# Designing a minibinder against YqfC

A surface built from strands and loops poses a mixed chemical problem: a binder must cover greasy side chains while giving nearby charges and backbone groups polar partners. The target here was the sporulation protein YqfC from Clostridiaceae, possibly a single domain of it.

Target sequence: MANKFDIPREAIEKIPKITIIGDEELTIENHGGILSFTDNEIRVKTCLGKMILKGRNFEIAYLSETTITVSGVFISFNLERRGDVDE

Starting binder: QELTKEEFKEIAESFIEEVEKEGGEEYVELLKRIIASELKRIEKDEKLVVKYLNIFIELKIIYMKNLKQ

This is the structural model for those sequences.
Amino acid sequence: MANKFDIPREAIEKIPKITIIGDEELTIENHGGILSFTDNEIRVKTCLGKMILKGRNFEIAYLSETTITVSGVFISFNLERRGDVDE
Amino acid sequence: QELTKEEFKEIAESFIEEVEKEGGEEYVELLKRIIASELKRIEKDEKLVVKYLNIFIELKIIYMKNLKQ
Repeated sequence: MANKFDIPREAIEKIPKITIIGDEELTIENHGGILSFTDNEIRVKTCLGKMILKGRNFEIAYLSETTITVSGVFISFNLERRGDVDE
Repeated sequence: QELTKEEFKEIAESFIEEVEKEGGEEYVELLKRIIASELKRIEKDEKLVVKYLNIFIELKIIYMKNLKQ
């Protein structure tokens, strides 16, 4: 049984690799799935947290179990890791 | 092989029903939004049917991966 000093390491099998080509194409390798999708915002799960893409005219251009490519016009992206309340 | 917009819609709706049966009710709205966006693009260019069917098949795989965690 785990106790406070015996916390197992997180099994981080694969960190996400994000590749941006200009401002019109973004690829996430090692994604954990799509959480939400609109023409202006896509949220993608990763082992590091939620990746939030904001922009316009978003389209899923390619998708596999490990890779998602989004095309459109990118305005911003954020990684939201908050949700851990260890003190 | 030649797929129509109507055949794509039927396949996509069947996938959503499968997702719902497997306890994925929370993902039904996400899938419906993506399908709606894809259908709009297919209406403008029916050659896209095969591309979006392949993408939707991958969506189902990813969704099942997320549910089975």

All structures and binding effects were computed rather than measured, and they could be mistaken.

The 69-residue binder began with its second helix against target F37 and its third against target L63, while binder R41 and K51 formed salt bridges with target E59. Each variant was made from the template, meaning the best design so far. Substitutions always refer to the binder.

## Around target F37 and E59

The first variant combined L to D at position 30, R to K at 33, I to V at 34 and K to S at 51. It was predicted to bind far less avidly than the template. Binder L30 and I34 had covered target F37, and binder K51 had paired with target E59. The variant could not be placed reliably, perhaps because it gave up both nonpolar surface and a charge pair.

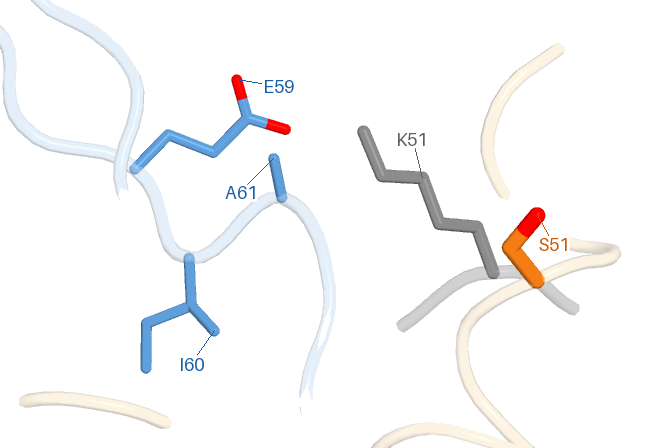
K to S at position 51, overlaid on the template's pose, with the old side chain gray, the new one orange and target E59, I60 and A61 blue. In every panel, a dashed line is a polar contact in that particular model; the text goes by what most predictions agree on, which may be fewer bonds.

L to V at position 3 with S to N at 37 seemed to leave predicted affinity higher, and this became the template. Position 3 made no lasting target contact in either form. Binder N37 kept serine's packing against target F37 and added hydrogen bonds to target D39 and the backbone of target F58. Binder K40 also gained a salt bridge to that aspartate. The longer amide plausibly reached partners that serine could not, though it was not tested alone.

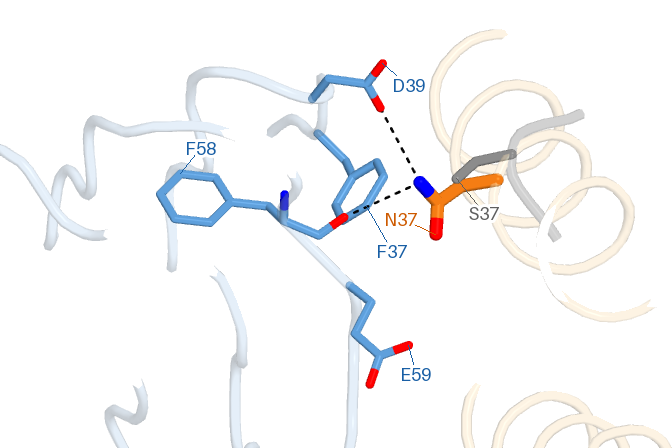
S to N at position 37, with target F37, D39, F58 and E59.

## Target L63 to E65 and the F37 patch

I to K at position 11 with E to M at 58 was expected to weaken binding greatly. Binder E58 had rested against target L63 and S64, whereas I11 had no steady contact. No dependable complex emerged. Lysine might have disturbed the binder's own fold, or methionine might have suited the site poorly.

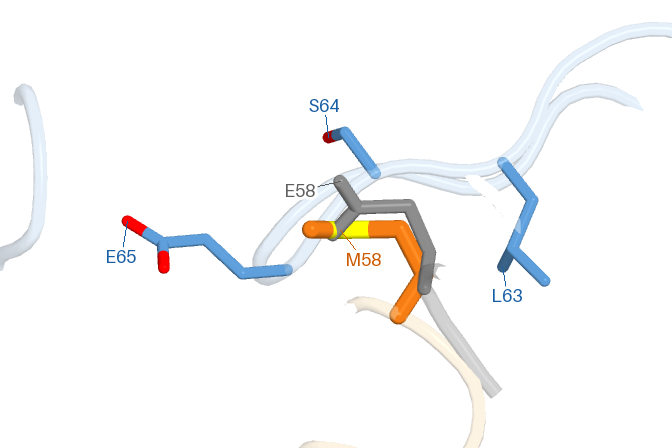
E to M at position 58, with target L63, S64 and E65.

Relative to the template, I to V at position 34 with I to K at 61 greatly weakened the modelled association. Binder I34 had touched target F37 and I60, and binder I61 had touched target E65. Valine is one carbon smaller and may have filled the hydrophobic patch less well, but an uncertain placement left the cause open.

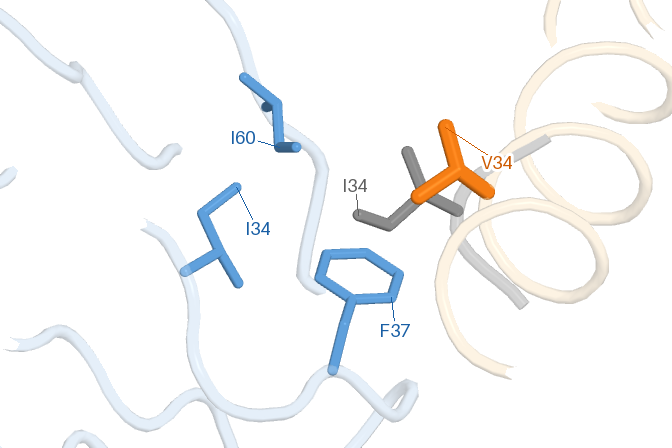
I to V at position 34, overlaid on the template's pose, with target I34, F37 and I60.

The variant with I to W at position 34 and E to D at 58 probably bound far less strongly, by the prediction. Its contacts could not be assigned. Tryptophan may have crowded target F37 and I60, while the shorter aspartate may have fallen short of target L63 and S64.

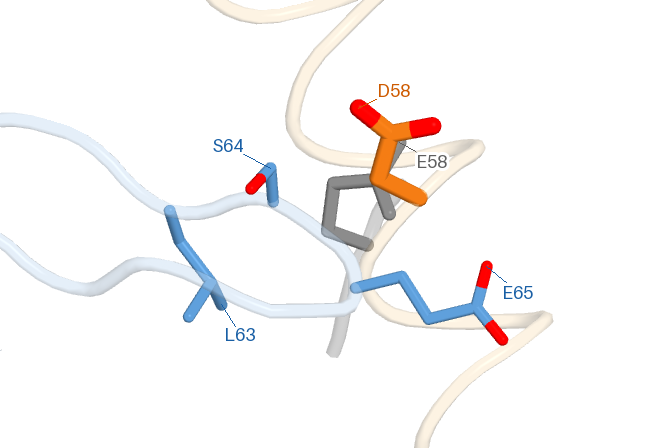
E to D at position 58, with target L63, S64 and E65.

## Target I34 to F37 and N57 to S64

The variant with L to D at position 30 and R to Y at 41 was predicted to bind far less avidly. Binder L30 had covered target I34 through F37. Binder R41 had paired with target E59 and donated hydrogen bonds to the backbone of target N57 and F58. No clear binding mode remained, plausibly because aspartate is costly to bury and tyrosine lacks arginine's charge and multiple donors.

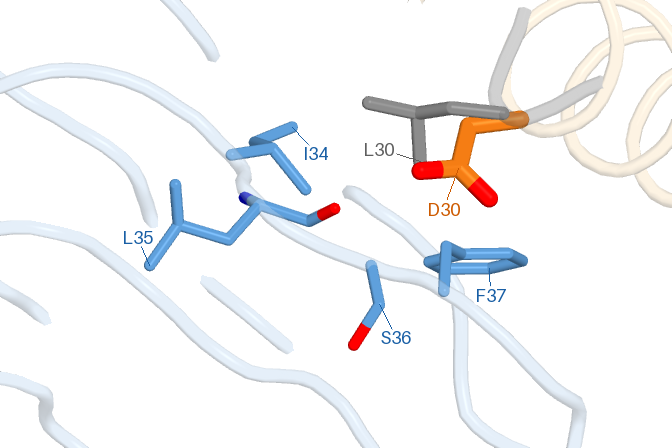
L to D at position 30, overlaid on the template's pose, with target I34 through F37.

Together, L to W at position 30, I to F at 34, E to Y at 58 and Y to L at 63 seemed to leave predicted affinity much lower. Three interface side chains became bulky rings, and binder Y63 lost the hydroxyl available for its hydrogen bond to the backbone of target I34. Crowding was a reasonable guess, with no trustworthy structure to confirm it.

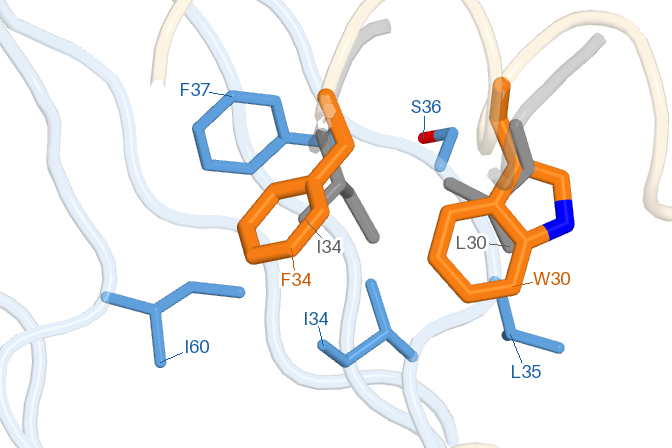
L to W at position 30 and I to F at 34, overlaid on the template's pose, with target I34 through F37 and I60.

K to E at position 5 with E to M at 58 was expected to weaken binding sharply. Binder K5 had no stable target contact, and the complex was again uncertain. Methionine had now fared badly alongside two different substitutions, suggesting, without proving, that glutamate mattered beside target L63 and S64.

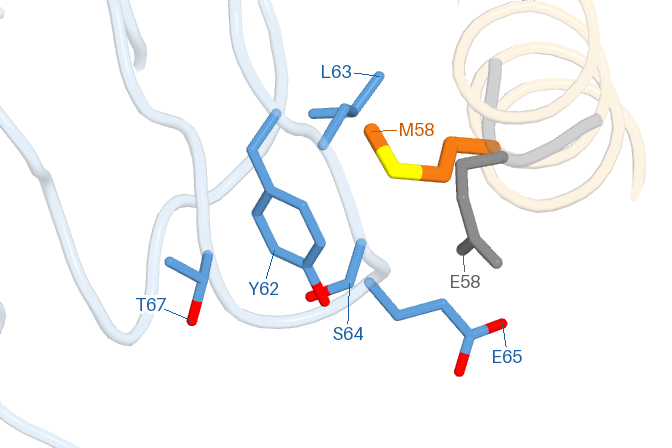
E to M at position 58, overlaid on the template's pose, with target Y62 through E65 and T67.

Relative to the template, L to Y at position 30, N to H at 37, R to Y at 41 and I to W at 55 greatly weakened the computed association. Rings replaced two hydrogen-bonding residues and two aliphatic ones, including binder I55, which had lain against target I60, A61 and L63. The binder found no convincing position, and any of these could have been responsible.

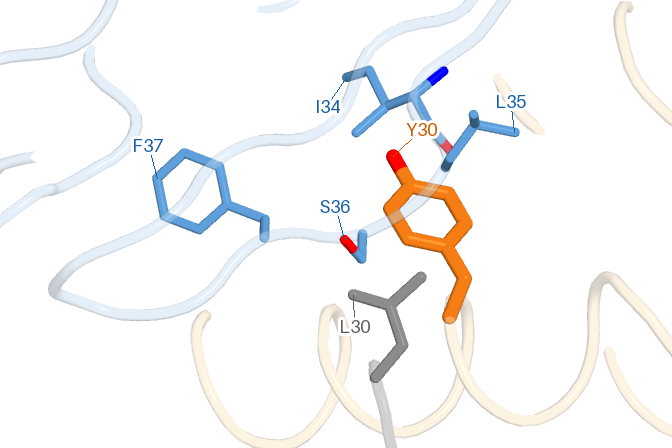
L to Y at position 30, with target I34 through F37.

The variant with L to F at position 30, K to Y at 51, I to Y at 55 and E to L at 58 probably bound far less strongly, as modelled. It removed a charged partner of target E59 and enlarged two packing residues. Its contacts were unresolved, but added bulk and hydrophobicity apparently could not replace fit.

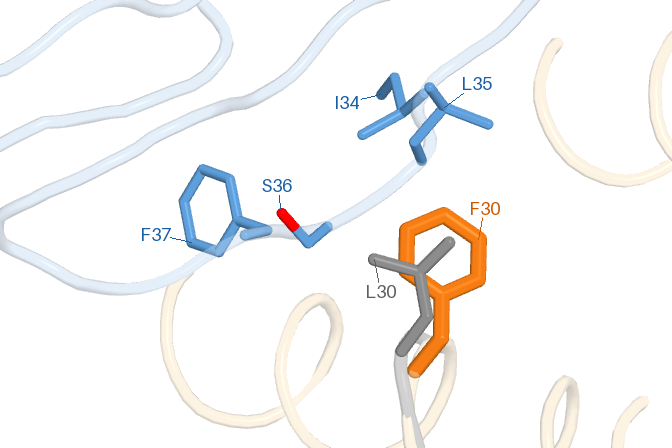
L to F at position 30, overlaid on the template's pose, with target I34 through F37.

## Target F37, I60 and their surroundings

The variant with I to V at position 34 and F to M at 56 was predicted to bind less avidly. Valine still touched target F37 and I60, and neither residue at 56 engaged the target steadily. Elsewhere, binder K40 lost its salt bridge to target D39, R41 its hydrogen bond to target N57, and I55 its contact with target A61. The helices may have shifted subtly.

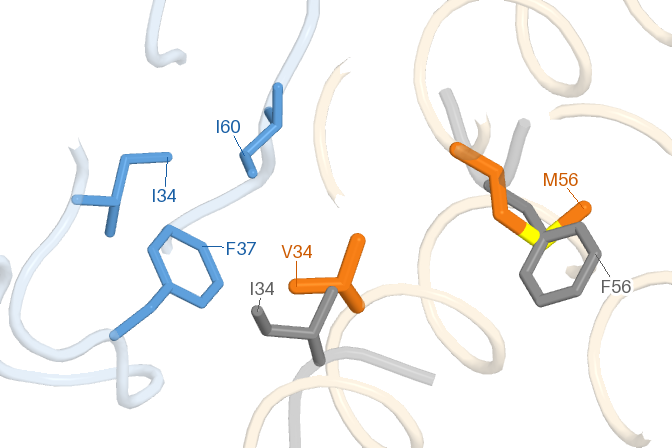
The variant with I to V at position 34 and F to M at 56, near target I34, F37 and I60.

R to N at position 33 with I to L at 62 seemed to leave predicted affinity higher, and both were carried forward. Binder N33 kept arginine's contact with target F37 and added a hydrogen bond to its backbone. Binder L62 retained target L63 and touched target H31 instead of E65. Binder Y52 gained packing against target E59, although I55 lost target A61 and Y63 lost its backbone hydrogen bond. Either the short amide or leucine's different branching could have improved the fit.

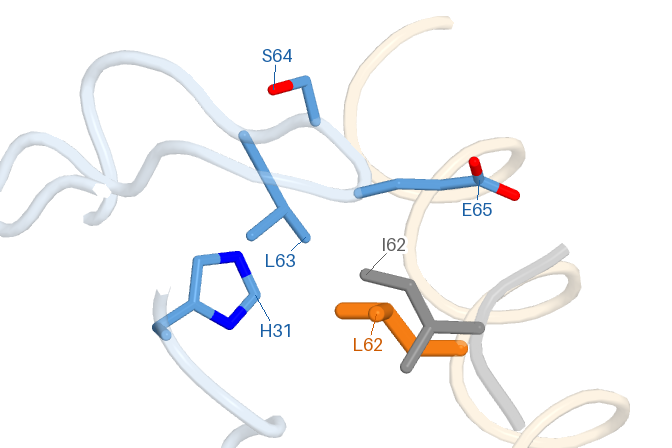
I to L at position 62, with target H31, L63, S64 and E65.

F to L at position 15 with I to V at 34 was expected to weaken binding greatly. Position 15 had no steady target contact before or after. Valine kept target F37 but lost I60. Binder E58 and I61 also lost target S64 and E65, respectively, though Y63 regained its hydrogen bond. Every valine variant had fared worse, suggesting a preference for isoleucine, but none isolated it.

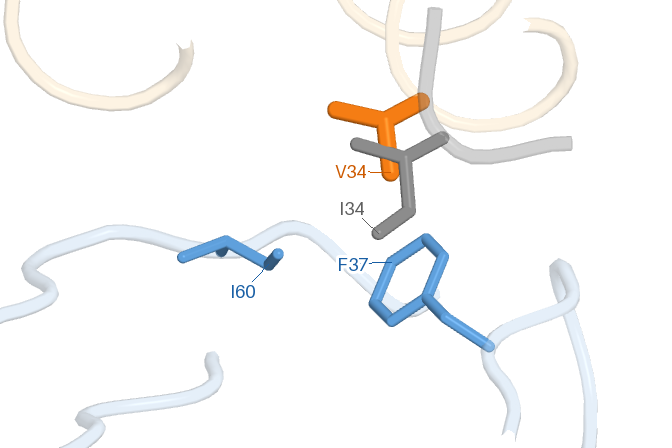
I to V at position 34, with target F37 and I60.

## From target E59 to the rim

Relative to the template, I to L at position 55 with E to A at 58 greatly weakened the predicted association. Binder I55 had contacted target I60 and L63, and E58 had contacted target L63 and S64. No reliable arrangement was found; altered branching and a truncated neighbor may have left that strand poorly covered.

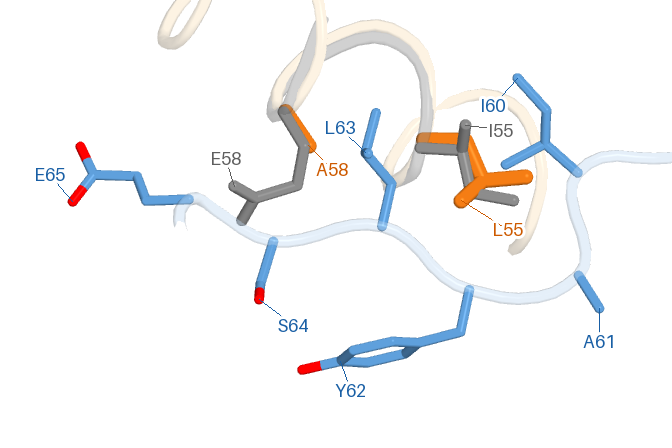
I to L at position 55 and E to A at 58, overlaid on the template's pose, with target I60 through E65.

The variant with R to K at position 41 and L to A at 59 probably bound far less strongly, by the prediction. Lysine kept the charge but lacked the broad guanidinium that had engaged the target backbone. Alanine removed most of a side chain that had met target L63. Either loss could explain the poorly defined complex.

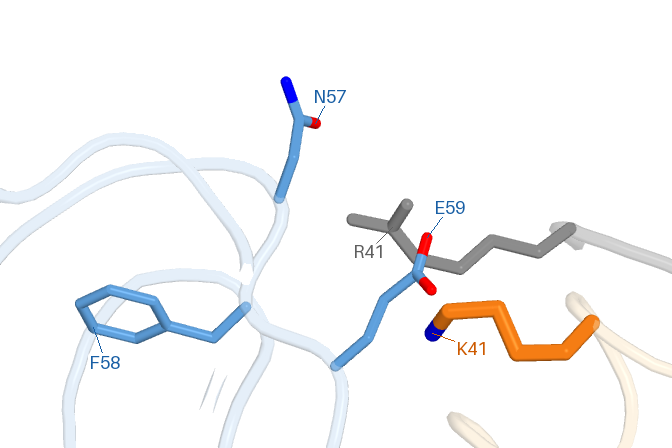
R to K at position 41, with target N57, F58 and E59.

The variant with E to K at position 25, V to A at 28, I to K at 61 and L to I at 67 was predicted to bind more avidly, and became the template. Position 61 lost its contact with target E65, and the others had no steady contacts before or after, so contacts did not explain the gain. Lysine at 61, earlier paired with valine at 34, was evidently tolerated here.

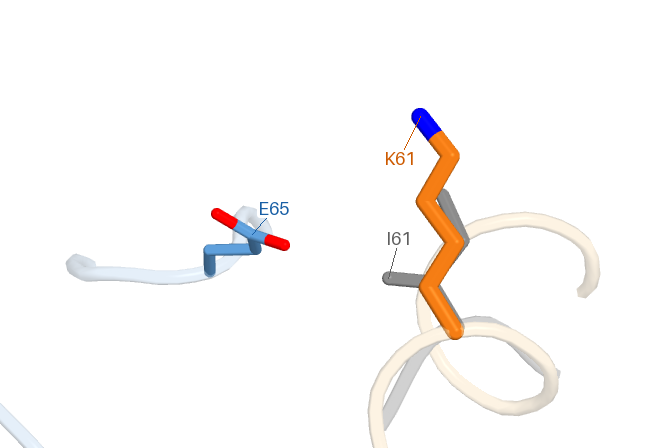
I to K at position 61, with target E65.

N to D at position 33 with L to S at 62 seemed to leave predicted affinity much lower. Binder N33 had hydrogen-bonded to the backbone of target F37, and L62 had covered target H31 and L63. The new contacts were uncertain, but aspartate's lack of a side-chain donor and serine's small size were plausible causes.

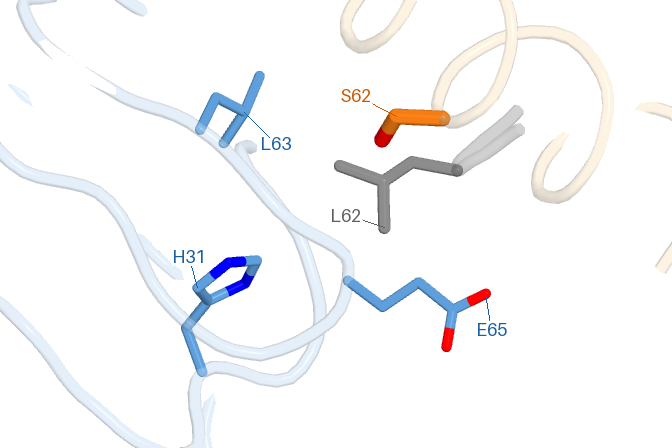
L to S at position 62, with target H31, L63 and E65.

## The whole interface

The best design carried V3, K25, A28, N33, N37, K61, L62 and I67. It was predicted to bind far better than the start, with a confidently modelled interface.

Final binder: QEVTKEEFKEIAESFIEEVEKEGGKEYAELLKNIIANELKRIEKDEKLVVKYLNIFIELKKLYMKNIKQ

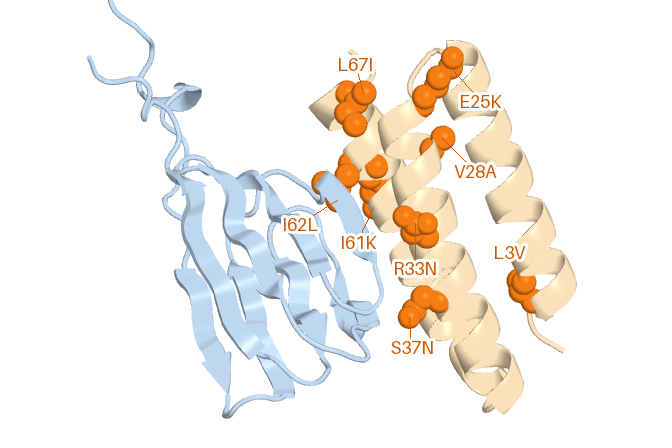
The final complex, with the target pale blue, the binder pale orange and side chains changed from the start as orange spheres.

The predictions favored medium aliphatic side chains over the target's nonpolar surface: binder L30 and I34 at target F37, and binder I55, L59 and L62 at target L63. Around these, they favored asparagines at 33 and 37 and arginine at 41 for hydrogen bonds to the target backbone. Binder R41, K51 and Y52 supplied partners for target E59, and binder E58 was best kept beside target L63 and S64.

They disfavored variants with aromatic rings at 30, 34 or 55, aspartate at 30 or 33, shortened packing residues, or replacements for R41 or E58. Because substitutions always came in groups, each single-position preference remained an inference.